Designing an antibody Fv against a Pedobacter DUF6965 domain-containing protein

The binder covers a surface of the Pedobacter DUF6965 domain-containing protein where short strands and an arginine-bearing turn lie beside helices. This patch mixes acidic, basic and hydrophobic side chains with exposed backbone. All structures and binding effects here are computed, and none has been measured.

Target sequence: MSIEELEAYFTGINLPDQIELERGVMVMNVPLFLESHLNYVKINPDLRSAEVFIHRLNQLKDRLEELNA

Starting Fv: VH: EVQLVESGGALVQPGRSLRLSCAASGFTFSGHDMHWVRQAPGKGLEWVSGIISDGSAAGYADSVKGRFTISRDNAKNSLYLQVNSLRAEDTALYYCVKESYERVGGSLTPIPFGYWGQGTLVTVSS VL: DIVMTQFPLSLPVTPGEPASISCRSSQSLLNSSGKNLLDWYLQKPGQSPQLLIYLASNRFSGVPDRFSGSGSGTDFTLKISRVEAEDVGVYYCMQSRRRATFGQGTRLEIK

This is the structural model for those sequences.
């Protein structure tokens, strides 16, 4: 998903406090993780590191969908 | 050329602590997730811990959770594993391992554990 | 944790013949994006492991085309169409859908 689509997806949804992503990555503060990644991408849209952050946001979306399915 | 050089392994008594280090070069260290994988002598591979590129999230195997702490210093291109309360079963060669995000056909594709160091040996014996 | 089981554990092969190694997971490795989070590694004698196959079926850079991976969900296979002497070593499957776990290894030998 694009950053705009991801931002829209996360708007107004219930976030858990913690979540495990793929490869055993444990996010201990999901709201902070989400906010920091979204802000980084907005400030640095053309960097390769922004693409990595978008990938992690897509992983977060995928995990949330798995938990709610 | 990607290079990963581990250090800090030693022969120690149970209950002691060590700090393992991995010096990285040949790539933009701050852009890549990093891991520690260990291999006991004559045994298979066991993932120990991983940390994402900016250091904001990490994971641990149950066997080391609470005793080991992964960290990174992106300014020094270095990965660390603090190994506390060592036990005999922690005896192993500890590998530093790099993930990649590579673009293939326009899509950013994660390539897990694409590059491994030579390992640093930790021996826990009384 | 997801348990990975490899079969066989020891695989003697005549040079030039095919080889097949199976890997089974205790849970599906298919993620919500339709990707199988299963990789294959080779550890040659005295060396660090090297990646062969990622996402079940993609060859890593520099890996000969005689290596192929297949499977989905819980059952995966690594095939070597014609074994060469340089293929000797221990083969591991690994899942990364959760905390990474490896199979116990398959030792491939020339008989």

HC and LC mark the binder's heavy and light chains, each numbered sequentially. Every variant is compared with the template, meaning the best design so far.

1. HC D33M is expected to reduce affinity sharply. This CDR-H1 aspartate forms salt bridges with target R23 and R56, and with methionine there is no reliable binding pose. A neutral side chain probably leaves those arginines without a charge partner they need.

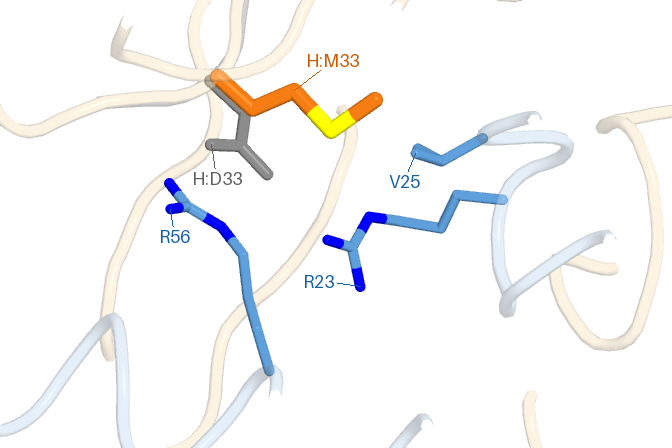
HC D33M is overlaid on the template's pose, with the old side chain in gray, the new one in orange and target R23, V25 and R56 in blue. Throughout, dashed lines are the polar contacts of just the one model drawn; the text follows the consensus of the predictions, so the two can differ.

2. Together, HC D33S + HC R103K are predicted to be very harmful. Serine removes the charge facing target R23 and R56, while lysine keeps the CDR-H3 charge that pairs with target E51. The complex cannot be modelled convincingly. The lost acid is the likelier cause, though the changes are not separated.

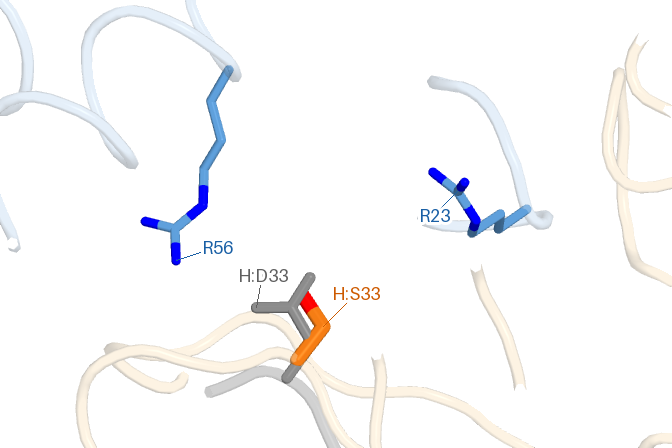
HC D33S is shown beside target R23 and R56.

3. A large reduction in affinity is expected from LC N31Y + LC R99Q. In the template, the CDR-L1 asparagine hydrogen-bonds to target E22 and the CDR-L3 arginine rests against target G24. The variant's placement is uncertain, and either change could be responsible.

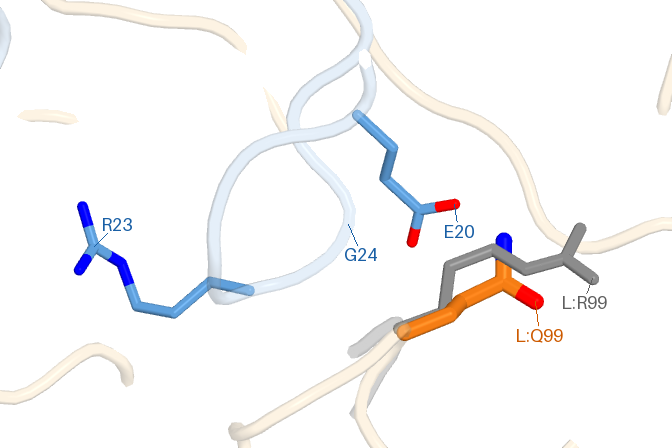
LC R99Q is overlaid on the template's pose near target E20, R23 and G24.

4. HC I52G, in CDR-H2, is predicted to be highly harmful. Isoleucine lies against target V25 and R56, and no dependable pose emerges without it. Glycine presumably leaves a cavity and may loosen the loop.

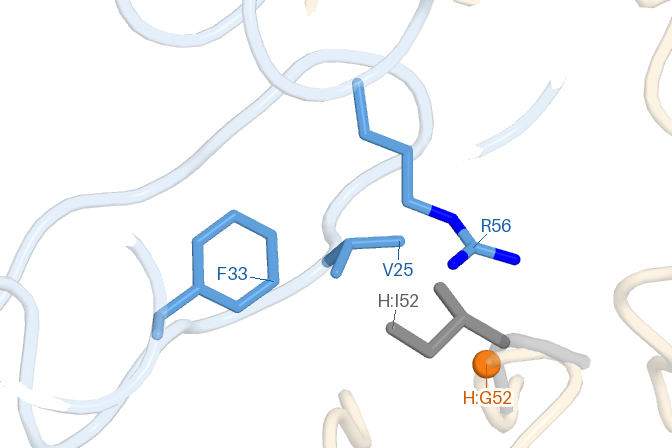
HC I52G is superimposed on the template's pose with target V25, F33 and R56.

5. The CDR-H2 pair HC D54Y + HC A58F is predicted to be harmless, with no clear gain. The aspartate only grazes target H37, F53 and R56, whereas tyrosine packs against F53. Phenylalanine keeps alanine's backbone hydrogen bond to target M26 and reaches target M28. Despite the extra packing, the starting design remains the template.

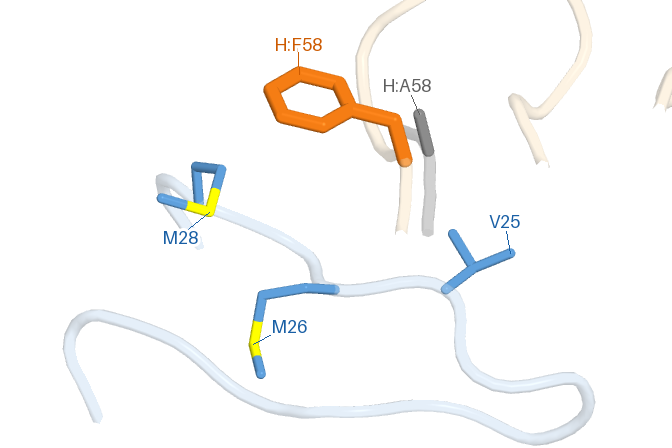
HC A58F appears with target V25, M26 and M28.

6. With HC R103P, affinity is expected to fall steeply. The CDR-H3 salt bridge to target E51 becomes impossible, and the Fv has no trustworthy placement. Proline also constrains the backbone, so loop shape may matter along with charge.

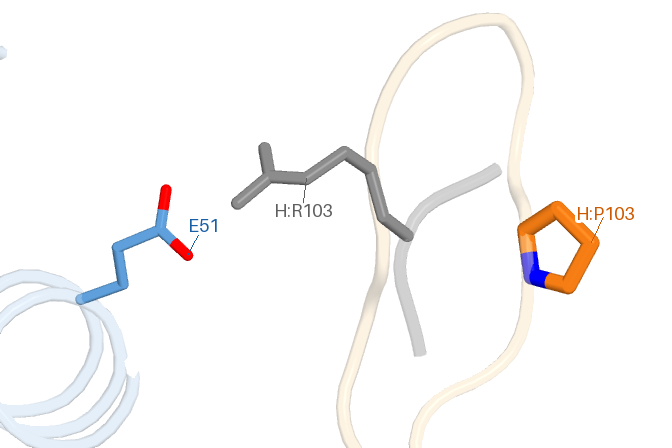
HC R103P is laid over the template's pose next to target E51.

7. HC E99Q is predicted to be severely harmful. This CDR-H3 glutamate lies against target R23 and forms a salt bridge with it. Glutamine is nearly the same size yet gives no reliable pose, which points to the negative charge as the important feature.

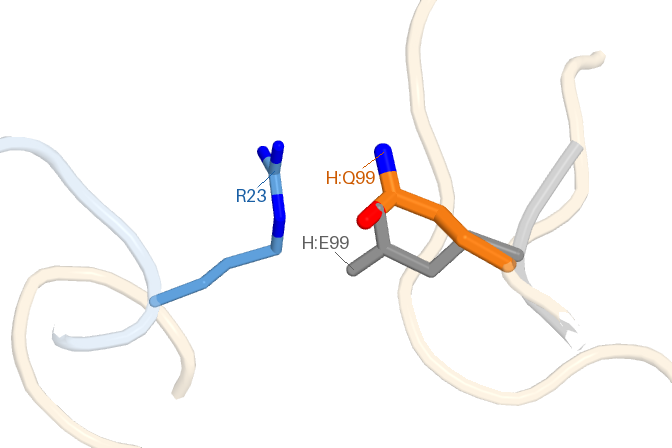
HC E99Q is overlaid on the template's pose beside target R23.

8. Affinity is expected to stay about level with HC E102I. The CDR-H3 glutamate only brushes target R48, and isoleucine makes no consistent contact, so this position seems to contribute little. The change is not kept.

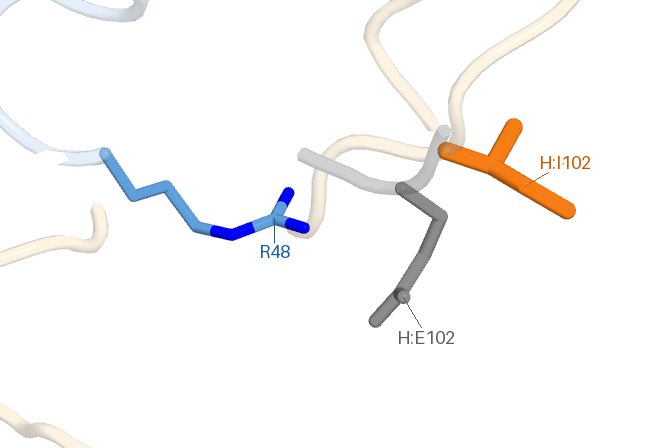
HC E102I is shown with target R48.

9. LC S96Y, in CDR-L3, is predicted to be harmful. Serine sits against target R23, their backbones joined by a hydrogen bond. With tyrosine the docking is uncertain, perhaps because the ring disturbs this close approach.

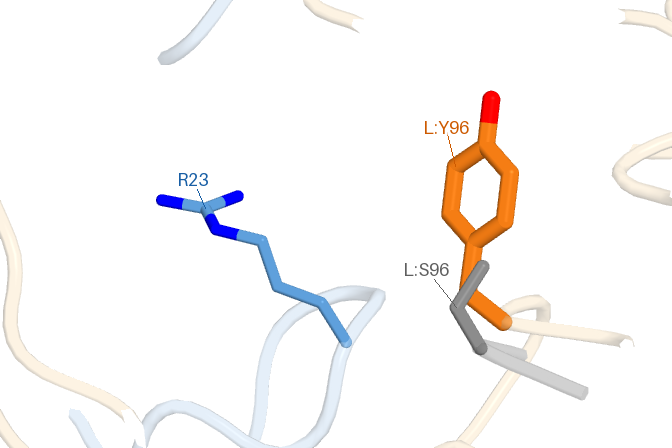
LC S96Y appears next to target R23.

10. LC S33N is expected to reduce affinity. The CDR-L1 serine hydrogen-bonds to target D62, while the variant lacks a dependable pose. Asparagine can also donate hydrogen bonds, but its longer reach may not suit the spacing.

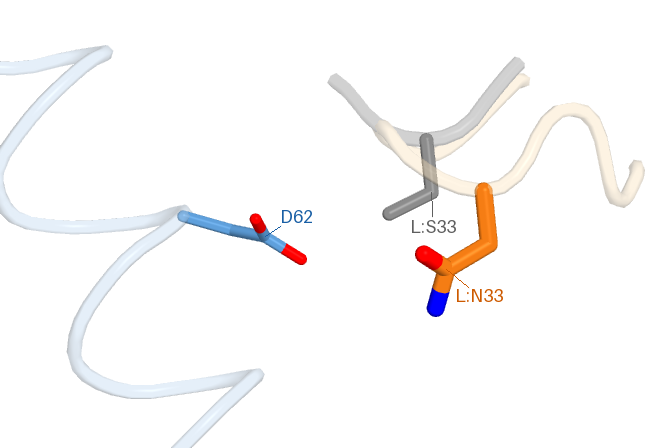
LC S33N is drawn with target D62.

11. On its own, HC A58F is expected to enhance affinity, and it becomes the template. The backbone bond to target M26 persists, and the ring adds hydrophobic packing against target M28, the likely source of the gain. HC A57 also picks up target V25, while HC Y101 loses target H55 and HC L108 loses target V52. Comparison with variant 5 suggests that HC D54Y cancels the benefit.

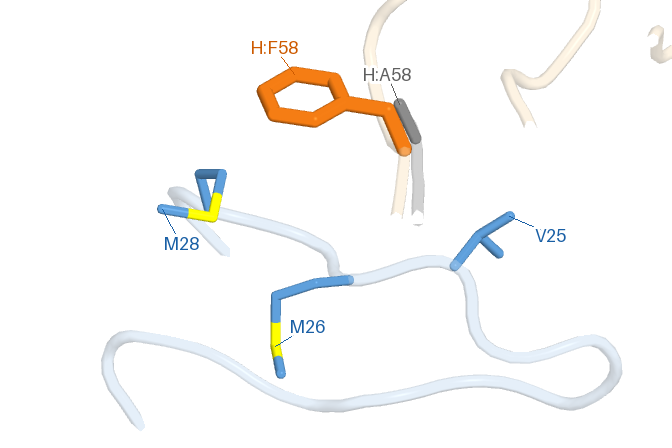
HC A58F is shown alongside target V25, M26 and M28.

12. LC R98A is predicted to be very harmful. Alanine preserves the CDR-L3 backbone bond to target R23 and removes a positive charge near target R63, but gives up the salt bridge to target E66. HC E99 also stops packing against target R23. The salt bridge apparently outweighs any repulsion.

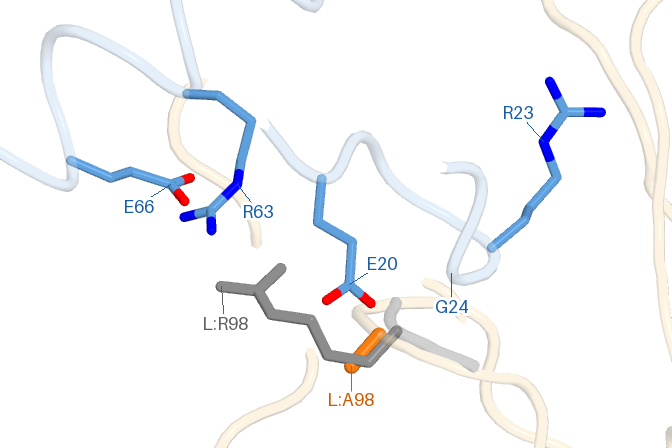
LC R98A appears among target E20, R23, G24, R63 and E66.

13. Combining HC D33W + HC I51W is expected to reduce affinity greatly. In this template the aspartate pairs with target R56, and the CDR-H2 isoleucine scarcely reaches target V25. No credible complex is obtained. Lost charge would fit the other HC D33 variants, although either tryptophan could also cause crowding.

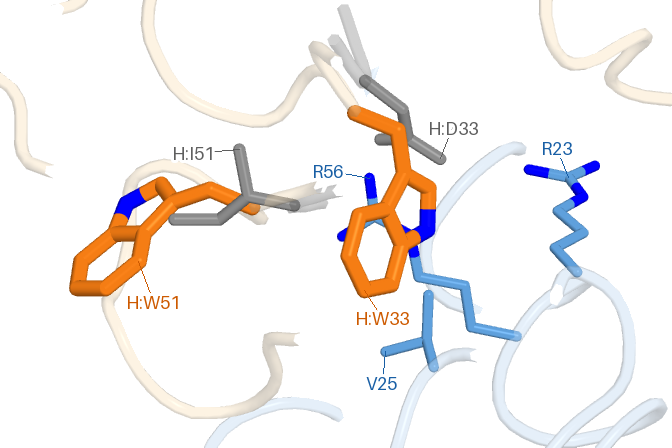
HC D33W + HC I51W are shown with target R23, V25 and R56.

14. HC L108V, in CDR-H3, is predicted to be harmless but no improvement. Leucine touches target R48 and E51. Valine keeps E51, loses R48 and gains a backbone hydrogen bond to target H55. The trade seems even, and leucine stays.

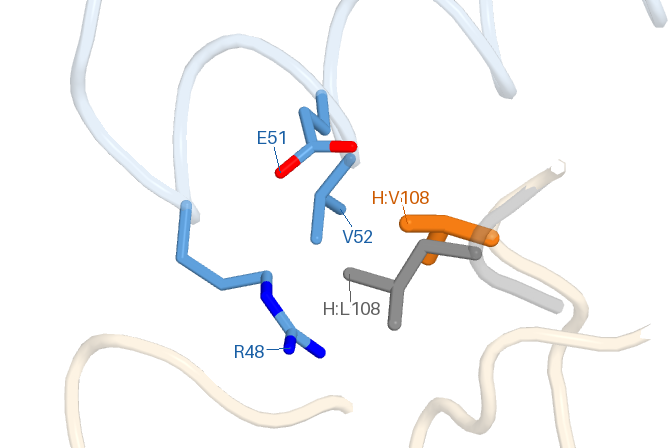
HC L108V is drawn near target R48, E51 and V52.

15. Reduced affinity is expected for LC S96A. Alanine retains the backbone bond to target R23 and even adds packing against it, so the contacts do not explain the result. Since tyrosine also fares worse, serine's small polar side chain may support the loop's shape.

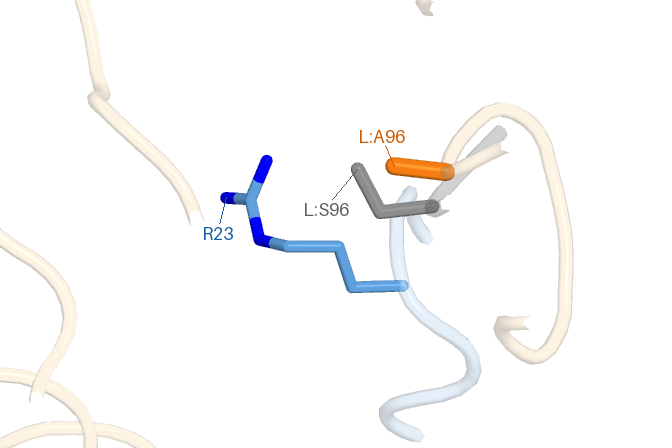
LC S96A is shown beside target R23.

16. HC I52L is predicted to be helpful and is carried forward. Leucine keeps the contacts with target V25 and R56 and extends to target F33. Nearby, HC D54 gains a salt bridge to target R56, and HC S56 meets target F33. Taken with the glycine variant, this suggests a site that needs hydrophobic bulk and prefers leucine's branching.

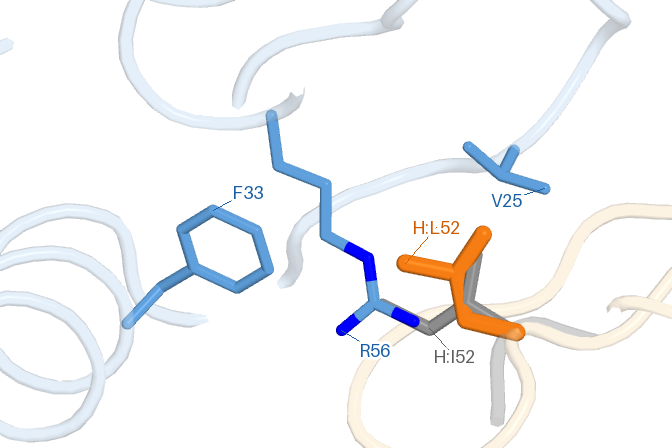
HC I52L appears with target V25, F33 and R56.

17. HC P110Q + LC S32W is expected to enhance affinity, and both changes are kept. In CDR-H3, proline's contact with target H55 gives way to glutamine's with target R23. In CDR-L1, tryptophan gives up serine's hydrogen bond to target D62 but spreads across target H55, N58, Q59 and D62. LC R97 also switches its salt bridge from target E66 to D62. Broader coverage of the helix plausibly helps, but neither change is tested alone.

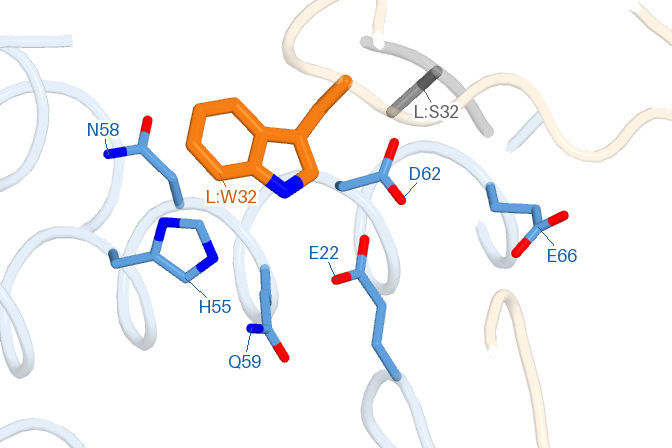
LC S32W is shown with target E22, H55, N58, Q59, D62 and E66.

The best design overall is variant 17, which carries HC I52L + HC A58F + HC P110Q + LC S32W. Its interface is modelled with confidence, and it is predicted to be a large improvement on the start.

Final Fv: VH: EVQLVESGGALVQPGRSLRLSCAASGFTFSGHDMHWVRQAPGKGLEWVSGILSDGSAFGYADSVKGRFTISRDNAKNSLYLQVNSLRAEDTALYYCVKESYERVGGSLTQIPFGYWGQGTLVTVSS VL: DIVMTQFPLSLPVTPGEPASISCRSSQSLLNWSGKNLLDWYLQKPGQSPQLLIYLASNRFSGVPDRFSGSGSGTDFTLKISRVEAEDVGVYYCMQSRRRATFGQGTRLEIK

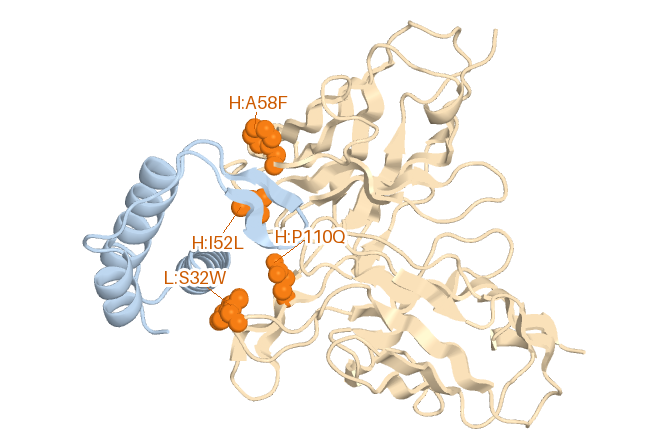
The whole final complex shows the target in pale blue, the binder in pale orange and the side chains that differ from the start as orange spheres.

Against this target, the predictions favor matched charges first. Keep acids at HC D33 and HC E99 for target R23, with HC D33 and HC D54 serving target R56. Keep HC R103 and LC R98 opposite target E51 and E66, respectively.

Around these, the predictions favor well-fitted packing: leucine at HC 52 against target V25 and R56, and phenylalanine at HC 58 against target M28. Tryptophan at LC 32 suits the helix, at least when accompanied by glutamine at HC 110. The backbone hydrogen bonds to target R23 and M26 persist in the best design, and serine is preferred at LC 33 and LC 96.

Avoid neutralizing the salt bridges, hollowing out HC 52, putting proline at HC 103 or tyrosine at HC 54, and combining LC N31Y + LC R99Q. HC 102 and HC 108 tolerate the changes tried, with no predicted gain.